Researcher: The target is transcriptional coactivator p15 (PC4) from Marinitoga, possibly just one domain: MKEFDKNTREKVRIFIEEYAGKQLLHIRVFYQDLDGEWKPTKKGISLRLELAEKVLRGALDELKAGV

The starting antibody Fv, numbered sequentially along each chain, is: VH: QVQLVQSGAEVKKPGSSVKVSCKASGGTLSGYEVGWVRQAPGQGLEWVGSVDTSDGDTNYARKFQGRVTITADKSSNIAYMELTSLRFEDTAVYYCARQHVEYDDDGSPLYAYGMGVWGQGTTVTVSS VL: QSALTQPPSASGSPGQSVTISCTGTYNNLRPYSAVSWYQQHAGKVPKLMIFESRHRPSGVPDRFSGSKSGNTASLTVSGLQAEDEADYYCSSFSISLDADVFGGGTKLTVL

Predicted complex (target, then binder):
Amino acid sequence: MKEFDKNTREKVRIFIEEYAGKQLLHIRVFYQDLDGEWKPTKKGISLRLELAEKVLRGALDELKAGV
Amino acid sequence: QVQLVQSGAEVKKPGSSVKVSCKASGGTLSGYEVGWVRQAPGQGLEWVGSVDTSDGDTNYARKFQGRVTITADKSSNIAYMELTSLRFEDTAVYYCARQHVEYDDDGSPLYAYGMGVWGQGTTVTVSS
Amino acid sequence: QSALTQPPSASGSPGQSVTISCTGTYNNLRPYSAVSWYQQHAGKVPKLMIFESRHRPSGVPDRFSGSKSGNTASLTVSGLQAEDEADYYCSSFSISLDADVFGGGTKLTVL
Repeated sequence: MKEFDKNTREKVRIFIEEYAGKQLLHIRVFYQDLDGEWKPTKKGISLRLELAEKVLRGALDELKAGV
Repeated sequence: QVQLVQSGAEVKKPGSSVKVSCKASGGTLSGYEVGWVRQAPGQGLEWVGSVDTSDGDTNYARKFQGRVTITADKSSNIAYMELTSLRFEDTAVYYCARQHVEYDDDGSPLYAYGMGVWGQGTTVTVSS
Repeated sequence: QSALTQPPSASGSPGQSVTISCTGTYNNLRPYSAVSWYQQHAGKVPKLMIFESRHRPSGVPDRFSGSKSGNTASLTVSGLQAEDEADYYCSSFSISLDADVFGGGTKLTVL
């Protein structure tokens, strides 16, 4: 799992988990709850691994075009 | 104390569409998640979908994808759910609900999981 | 079939305590999943009783308490009163389904 600060109360987590026999890449915003624990929000995407590589390469290409 | 008032009951034929409104008073929908939950006669609660009013982002239960559109109009303080290609099985009470809000010591709103304020429900009947 | 499993009914006498369980698979109810609980009286709208697994909104009596261990959440109603007779639903957000999911509901009867 990779984790990045988004702001003082939110983080972006990147992780892979199996669901229904498929490996999914998750990129999702987590918030800190009232007890200090990190919990998922509805802000995020879940991609099967075959698609995830294409999407991530496309995202990097867009970043290079915008620089 | 926010209140949610939904549009009135609808009787629809199979294959048609319905658009249910949910207006907030005494508070705002802006900056909060609005969810839609239905309950068929004698059945439990079923989540239909939601909209984040801050950016218009939506999440839909898979069984409704392609048939449901959930929107919010921040200026009018109204959320909408439109369901198309109606079937007899879509007969239910449809509720809107706004995200529960907690506040920190500074009075700033905190994200919390749960639907804190509910509309009165809108009965949609699909019959020939 | 509901993604979260609740017993279909529960009962107790006035003054007793009753616990309602809500169990999911790892993908539907994880150790870090937030759980909310709703009370619905017959013919009425649902009411939020517990949010974030164990917290009560303002105005909910402290005889309602929530807990979670592993992939099972629990709602405990202590000091049962006649007005507690209602249907109770748990709910959580499933990352894998990208959706909120509800339990099938539990009808609580006060004897």

What is the site like?

Modeller: It spans strands and loops, mixing aromatic side chains with charged ones, including target K39, K42 and K43. Every structure and outcome here is a computed prediction, with no binding measured.

Researcher: What does light-chain N28D do?

Modeller: The modelled interaction gets much stronger, and this mutant becomes the baseline. In CDR-L1, N28 has no stable contact, whereas D28 rests against target Y19 and hydrogen-bonds to it. Light-chain Y32 also gains contacts with target F15 and E17, though light-chain E52 loses its salt bridge to target K39. A carboxylate is a good acceptor for a tyrosine hydroxyl, and that bond may settle the loop.

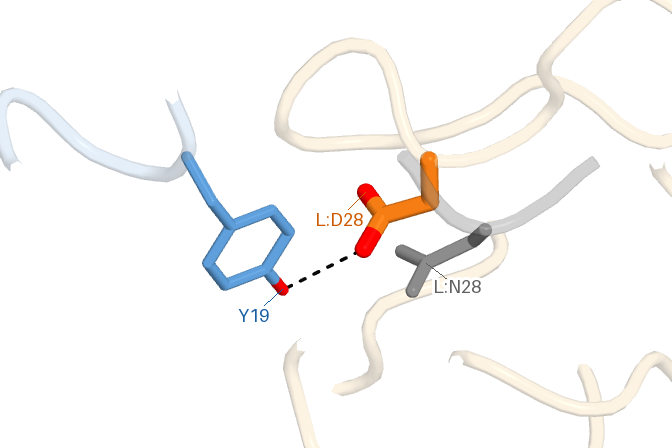
Light-chain N28D beside target Y19, with the old side chain gray, the new one orange and the target blue. Dashes in these pictures mark polar contacts in a single prediction; some don't hold up in repeat predictions, and the text doesn't count them.

Researcher: And heavy-chain Y111V, in CDR-H3?

Modeller: The predicted interaction holds steady. Tyrosine lies against target Y31 and valine makes no lasting contact, so that packing seems dispensable.

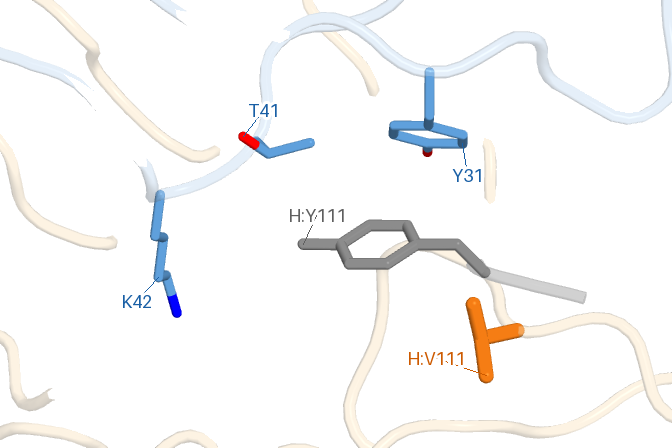
Heavy-chain Y111V with target Y31, T41 and K42.

Researcher: What about light-chain Y32W?

Modeller: That weakens the modelled interaction. Tryptophan keeps this CDR-L1 position's packing against target F15, E17, F30 and P40, but loses the hydrogen bond to E17. The tyrosine hydroxyl probably matters.

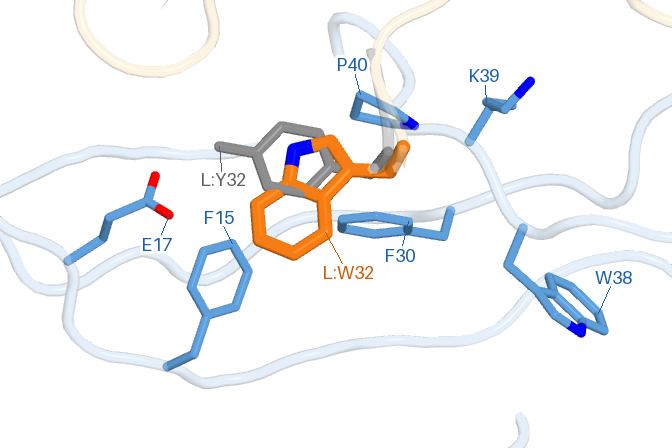
Light-chain Y32W with target F15, E17, F30, W38, K39 and P40.

Researcher: And light-chain Y32I?

Modeller: The modelled interaction gets much weaker. Isoleucine holds none of tyrosine's contacts, and light-chain D28 lets go of target Y19. New polar contacts elsewhere don't compensate. I infer that the ring supports the surrounding loop, while the hydroxyl adds to its grip.

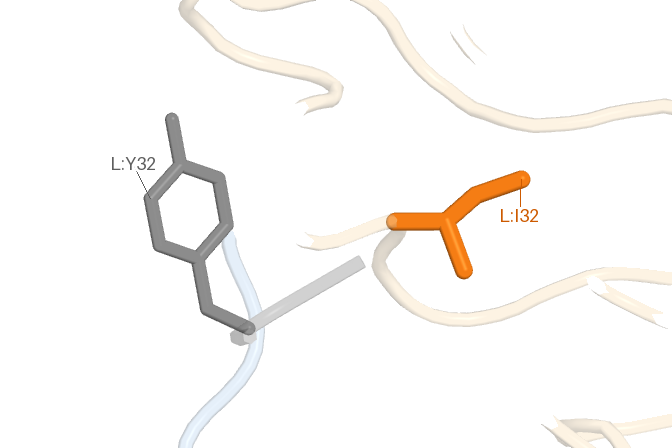
Light-chain Y32I, with the old binder overlaid on the new pose and no target residue near enough to draw.

Researcher: How does the neighbouring light-chain S33D fare?

Modeller: It gives a weaker predicted interaction. Serine only grazes target K39, and aspartate only grazes target P40, forming no salt bridge. The contacts don't explain the drop.

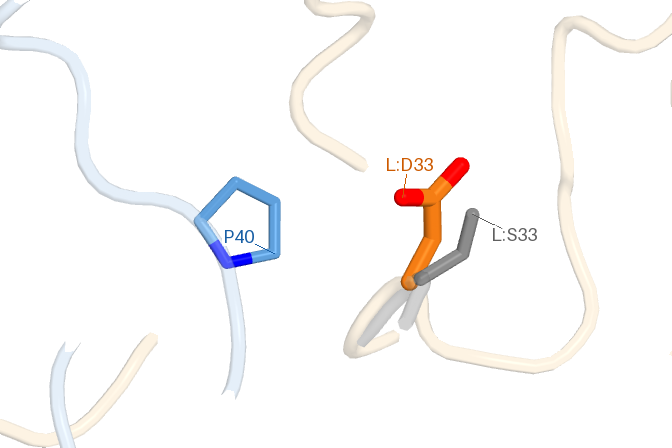
Light-chain S33D beside target P40.

Researcher: What happens with heavy-chain Y111H?

Modeller: There is no real change in the modelled interaction. Histidine sits against target Y31 as tyrosine does, and like valine it suggests a tolerant position.

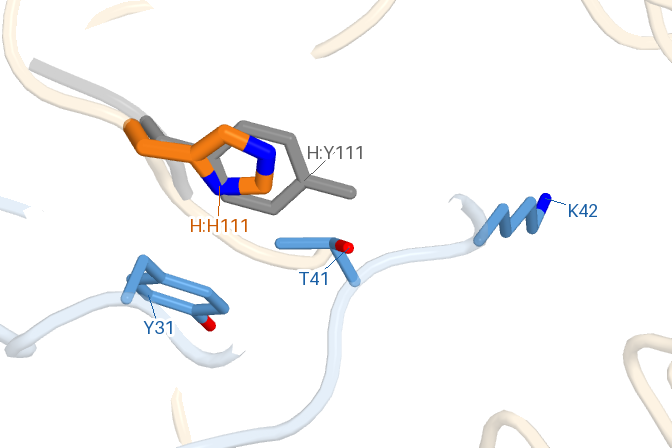
Heavy-chain Y111H with target Y31, T41 and K42.

Researcher: And light-chain S96D, in CDR-L3?

Modeller: The prediction stays level. Aspartate keeps serine's contact with target Y19 and adds target L24, but light-chain L97 leaves Y19. Gains and losses around the site may cancel.

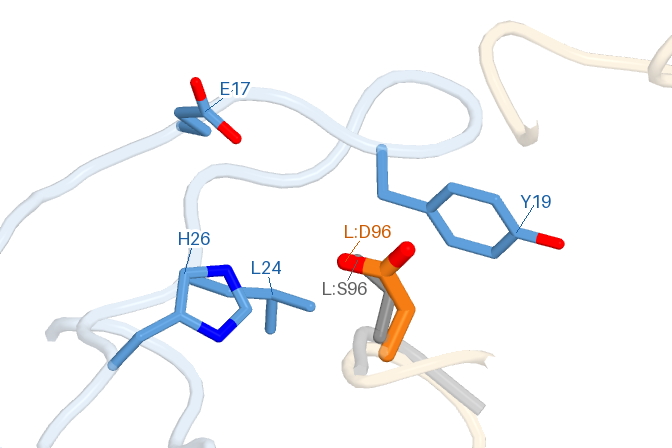
Light-chain S96D with target E17, Y19, L24 and H26.

Researcher: What does heavy-chain A112F do?

Modeller: It leaves the modelled interaction about the same. Alanine in this CDR-H3 position just brushes target Y31, while phenylalanine reaches target D33 and L34. However, heavy-chain D104 loses a salt bridge to target R9 and heavy-chain Y111 leaves target Y31, possibly offsetting the gain.

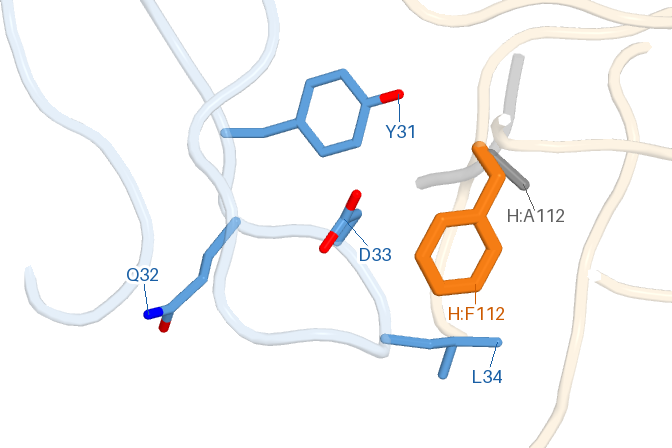
Heavy-chain A112F with target Y31, Q32, D33 and L34.

Researcher: How about light-chain F93K?

Modeller: The predicted interaction is far weaker. In CDR-L3, F93 lies against target R28 and K42. The lysine mutant has no reliable pose, so its contacts are unknown. Plausibly, removing the ring and placing a positive charge beside two others costs both packing and electrostatic fit.

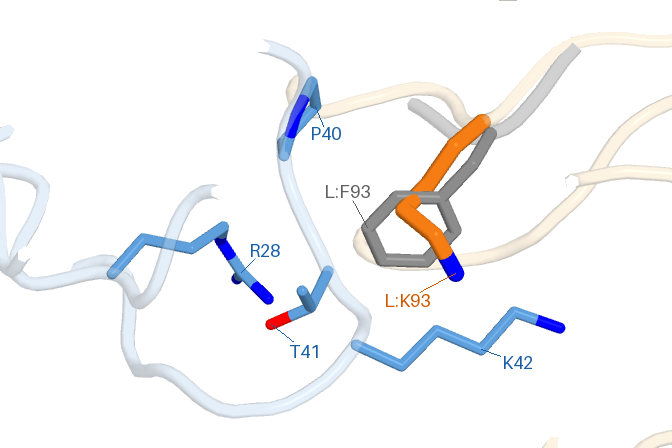
Light-chain F93K overlaid on the baseline's pose, with target R28, P40, T41 and K42.

Researcher: And heavy-chain D57N, in CDR-H2?

Modeller: The modelled interaction is essentially unchanged. The salt bridge to target K43 shrinks to a glancing contact, but heavy-chain D52 and D55 also pair with that lysine and probably suffice.

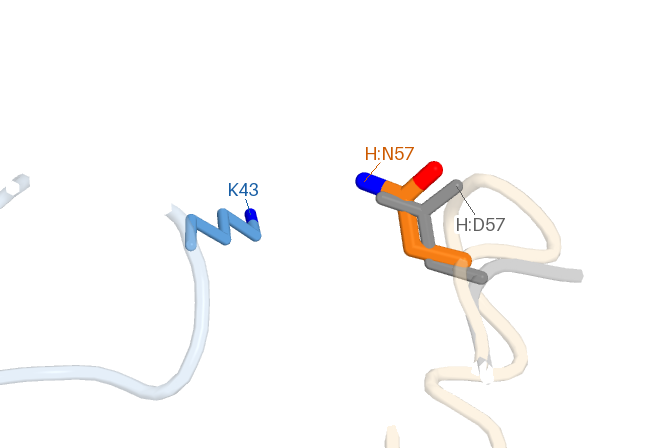
Heavy-chain D57N beside target K43.

Researcher: What comes of heavy-chain A112L?

Modeller: The modelled interaction gets stronger, so this mutation joins light-chain N28D in the baseline. Leucine trades alanine's faint contact with target Y31 for hydrophobic packing on target L34. Heavy-chain Y111 leaves target Y31, while light-chain E52 regains its salt bridge to target K39. Phenylalanine also reaches L34 without a net gain, so leucine's smaller size may suit the surroundings better.

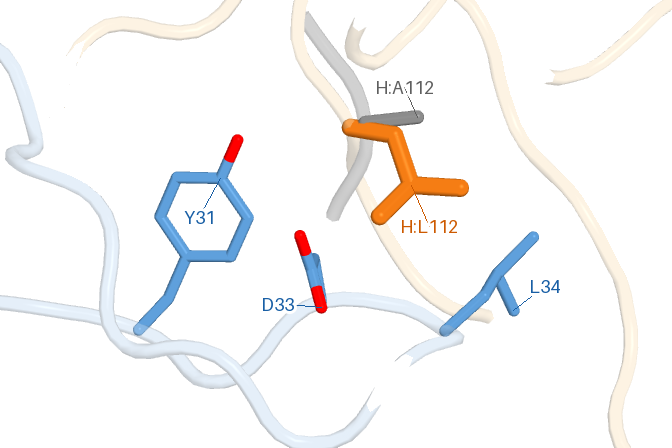
Heavy-chain A112L with target Y31, D33 and L34.

Researcher: And light-chain S53D, in CDR-L2?

Modeller: The predicted interaction is neither stronger nor weaker. Serine has no stable contact, and aspartate forms a salt bridge to target K39, but light-chain E52 loses its own. The lysine seems simply to change partners.

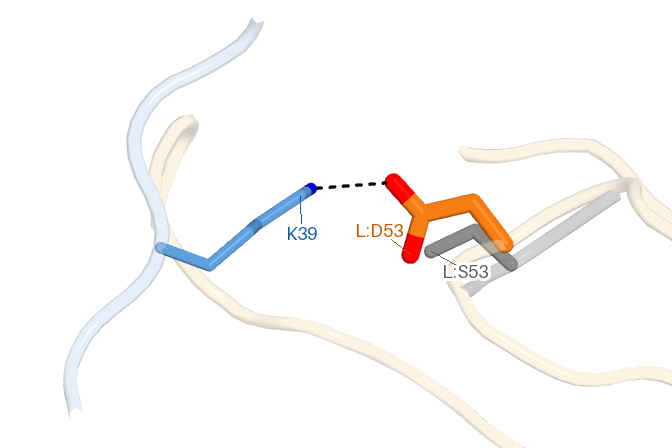
Light-chain S53D beside target K39.

Researcher: What about heavy-chain S108Q?

Modeller: It makes little difference to the modelled interaction. At this CDR-H3 position, serine and glutamine both merely skim target R9.

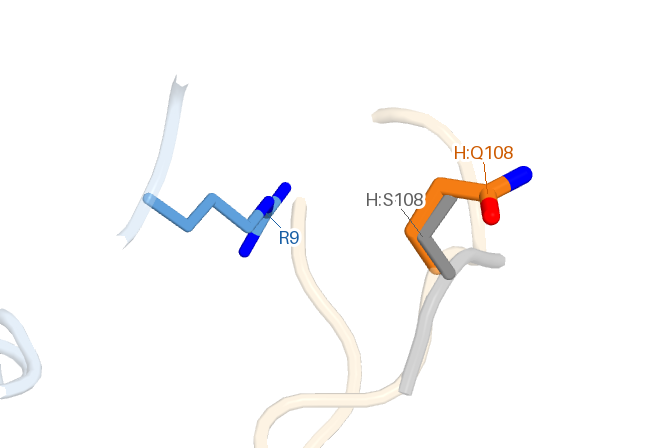
Heavy-chain S108Q beside target R9.

Researcher: How does light-chain D100N fare?

Modeller: The modelled interaction weakens sharply. In CDR-L3, D100 forms a salt bridge with target K42, which asparagine hardly reaches. The bridge from light-chain E52 to target K39 goes too. Asparagine has nearly the same shape, so the charge is probably what counts, even though heavy-chain E33 also pairs with K42.

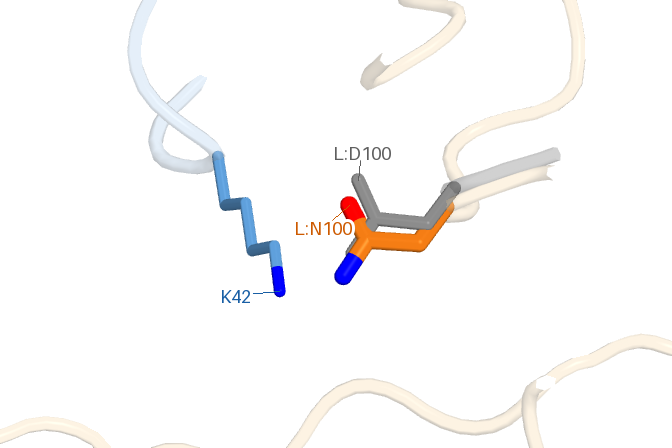
Light-chain D100N beside target K42.

Researcher: And heavy-chain L110G?

Modeller: The predicted interaction gets weaker. Leucine makes only light contact with target R9 and L34, and glycine no steady contact. Heavy-chain Y111 gains packing on target Y31 and T41, while light-chain E52 loses its bridge to target K39. Glycine may loosen CDR-H3, but the contacts alone don't settle it.

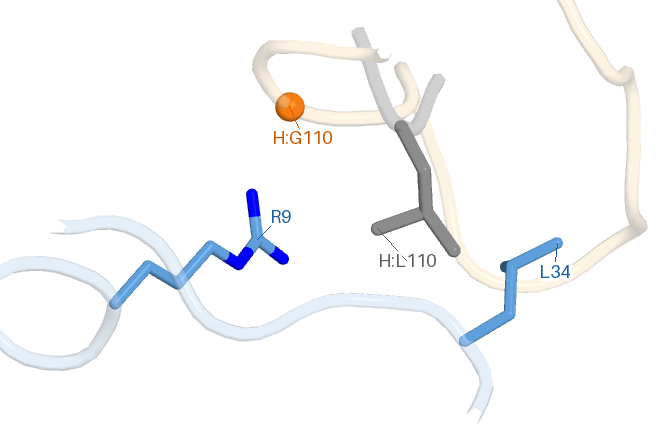
Heavy-chain L110G with target R9 and L34.

Researcher: What does light-chain D28V do?

Modeller: It weakens the modelled interaction. Valine's side chain cannot hydrogen-bond, and it loses the packing on target Y19 as well, while light-chain Y32 slips off target F15. Together with the original asparagine, this suggests a specific preference for the carboxylate.

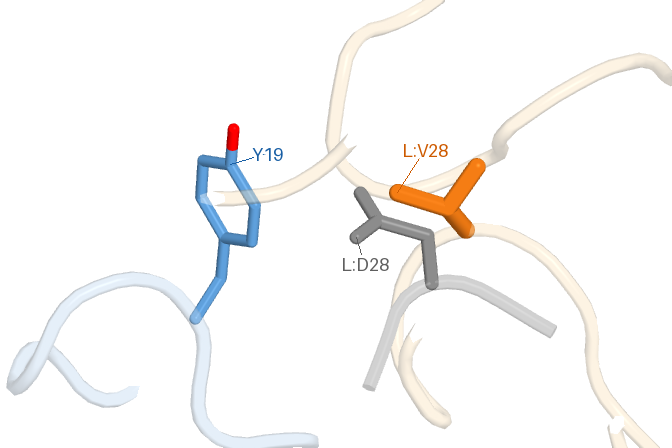
Light-chain D28V beside target Y19.

Researcher: Which design comes out best overall?

Modeller: Light-chain N28D + heavy-chain A112L. Its modelled interaction is much stronger than the starting design's, with moderate confidence in the interface. Its sequence is: VH: QVQLVQSGAEVKKPGSSVKVSCKASGGTLSGYEVGWVRQAPGQGLEWVGSVDTSDGDTNYARKFQGRVTITADKSSNIAYMELTSLRFEDTAVYYCARQHVEYDDDGSPLYLYGMGVWGQGTTVTVSS VL: QSALTQPPSASGSPGQSVTISCTGTYNDLRPYSAVSWYQQHAGKVPKLMIFESRHRPSGVPDRFSGSKSGNTASLTVSGLQAEDEADYYCSSFSISLDADVFGGGTKLTVL

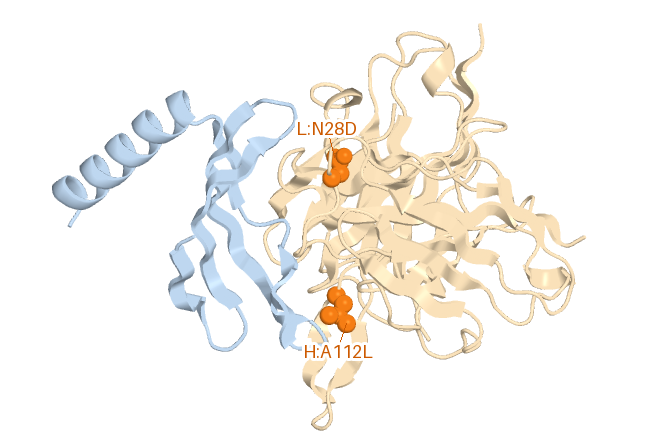
The final complex, target pale blue and binder pale orange, with the mutated side chains as orange spheres.

Researcher: So what does this target want from a binder?

Modeller: The predictions favor an interface carried largely by the light chain. Light-chain D28 supplies a carboxylate for target Y19, and light-chain Y32 offers a ring to target F15, F30 and P40 and a hydroxyl to target E17. Light-chain F93 provides an uncharged ring against target R28 and K42, and light-chain D100 a negative charge for K42. On the heavy chain, they favor a medium-sized hydrophobe, L112, against target L34, with L110 retained.

They disfavor replacing light-chain Y32 with tryptophan or isoleucine, neutralizing light-chain D28 or D100, and putting lysine at light-chain 93, aspartate at light-chain 33 or glycine at heavy-chain 110. Heavy-chain 57, 108 and 111 and light-chain 53 and 96 tolerate the mutations tried. A new contact brings little predicted benefit when it only displaces an existing one.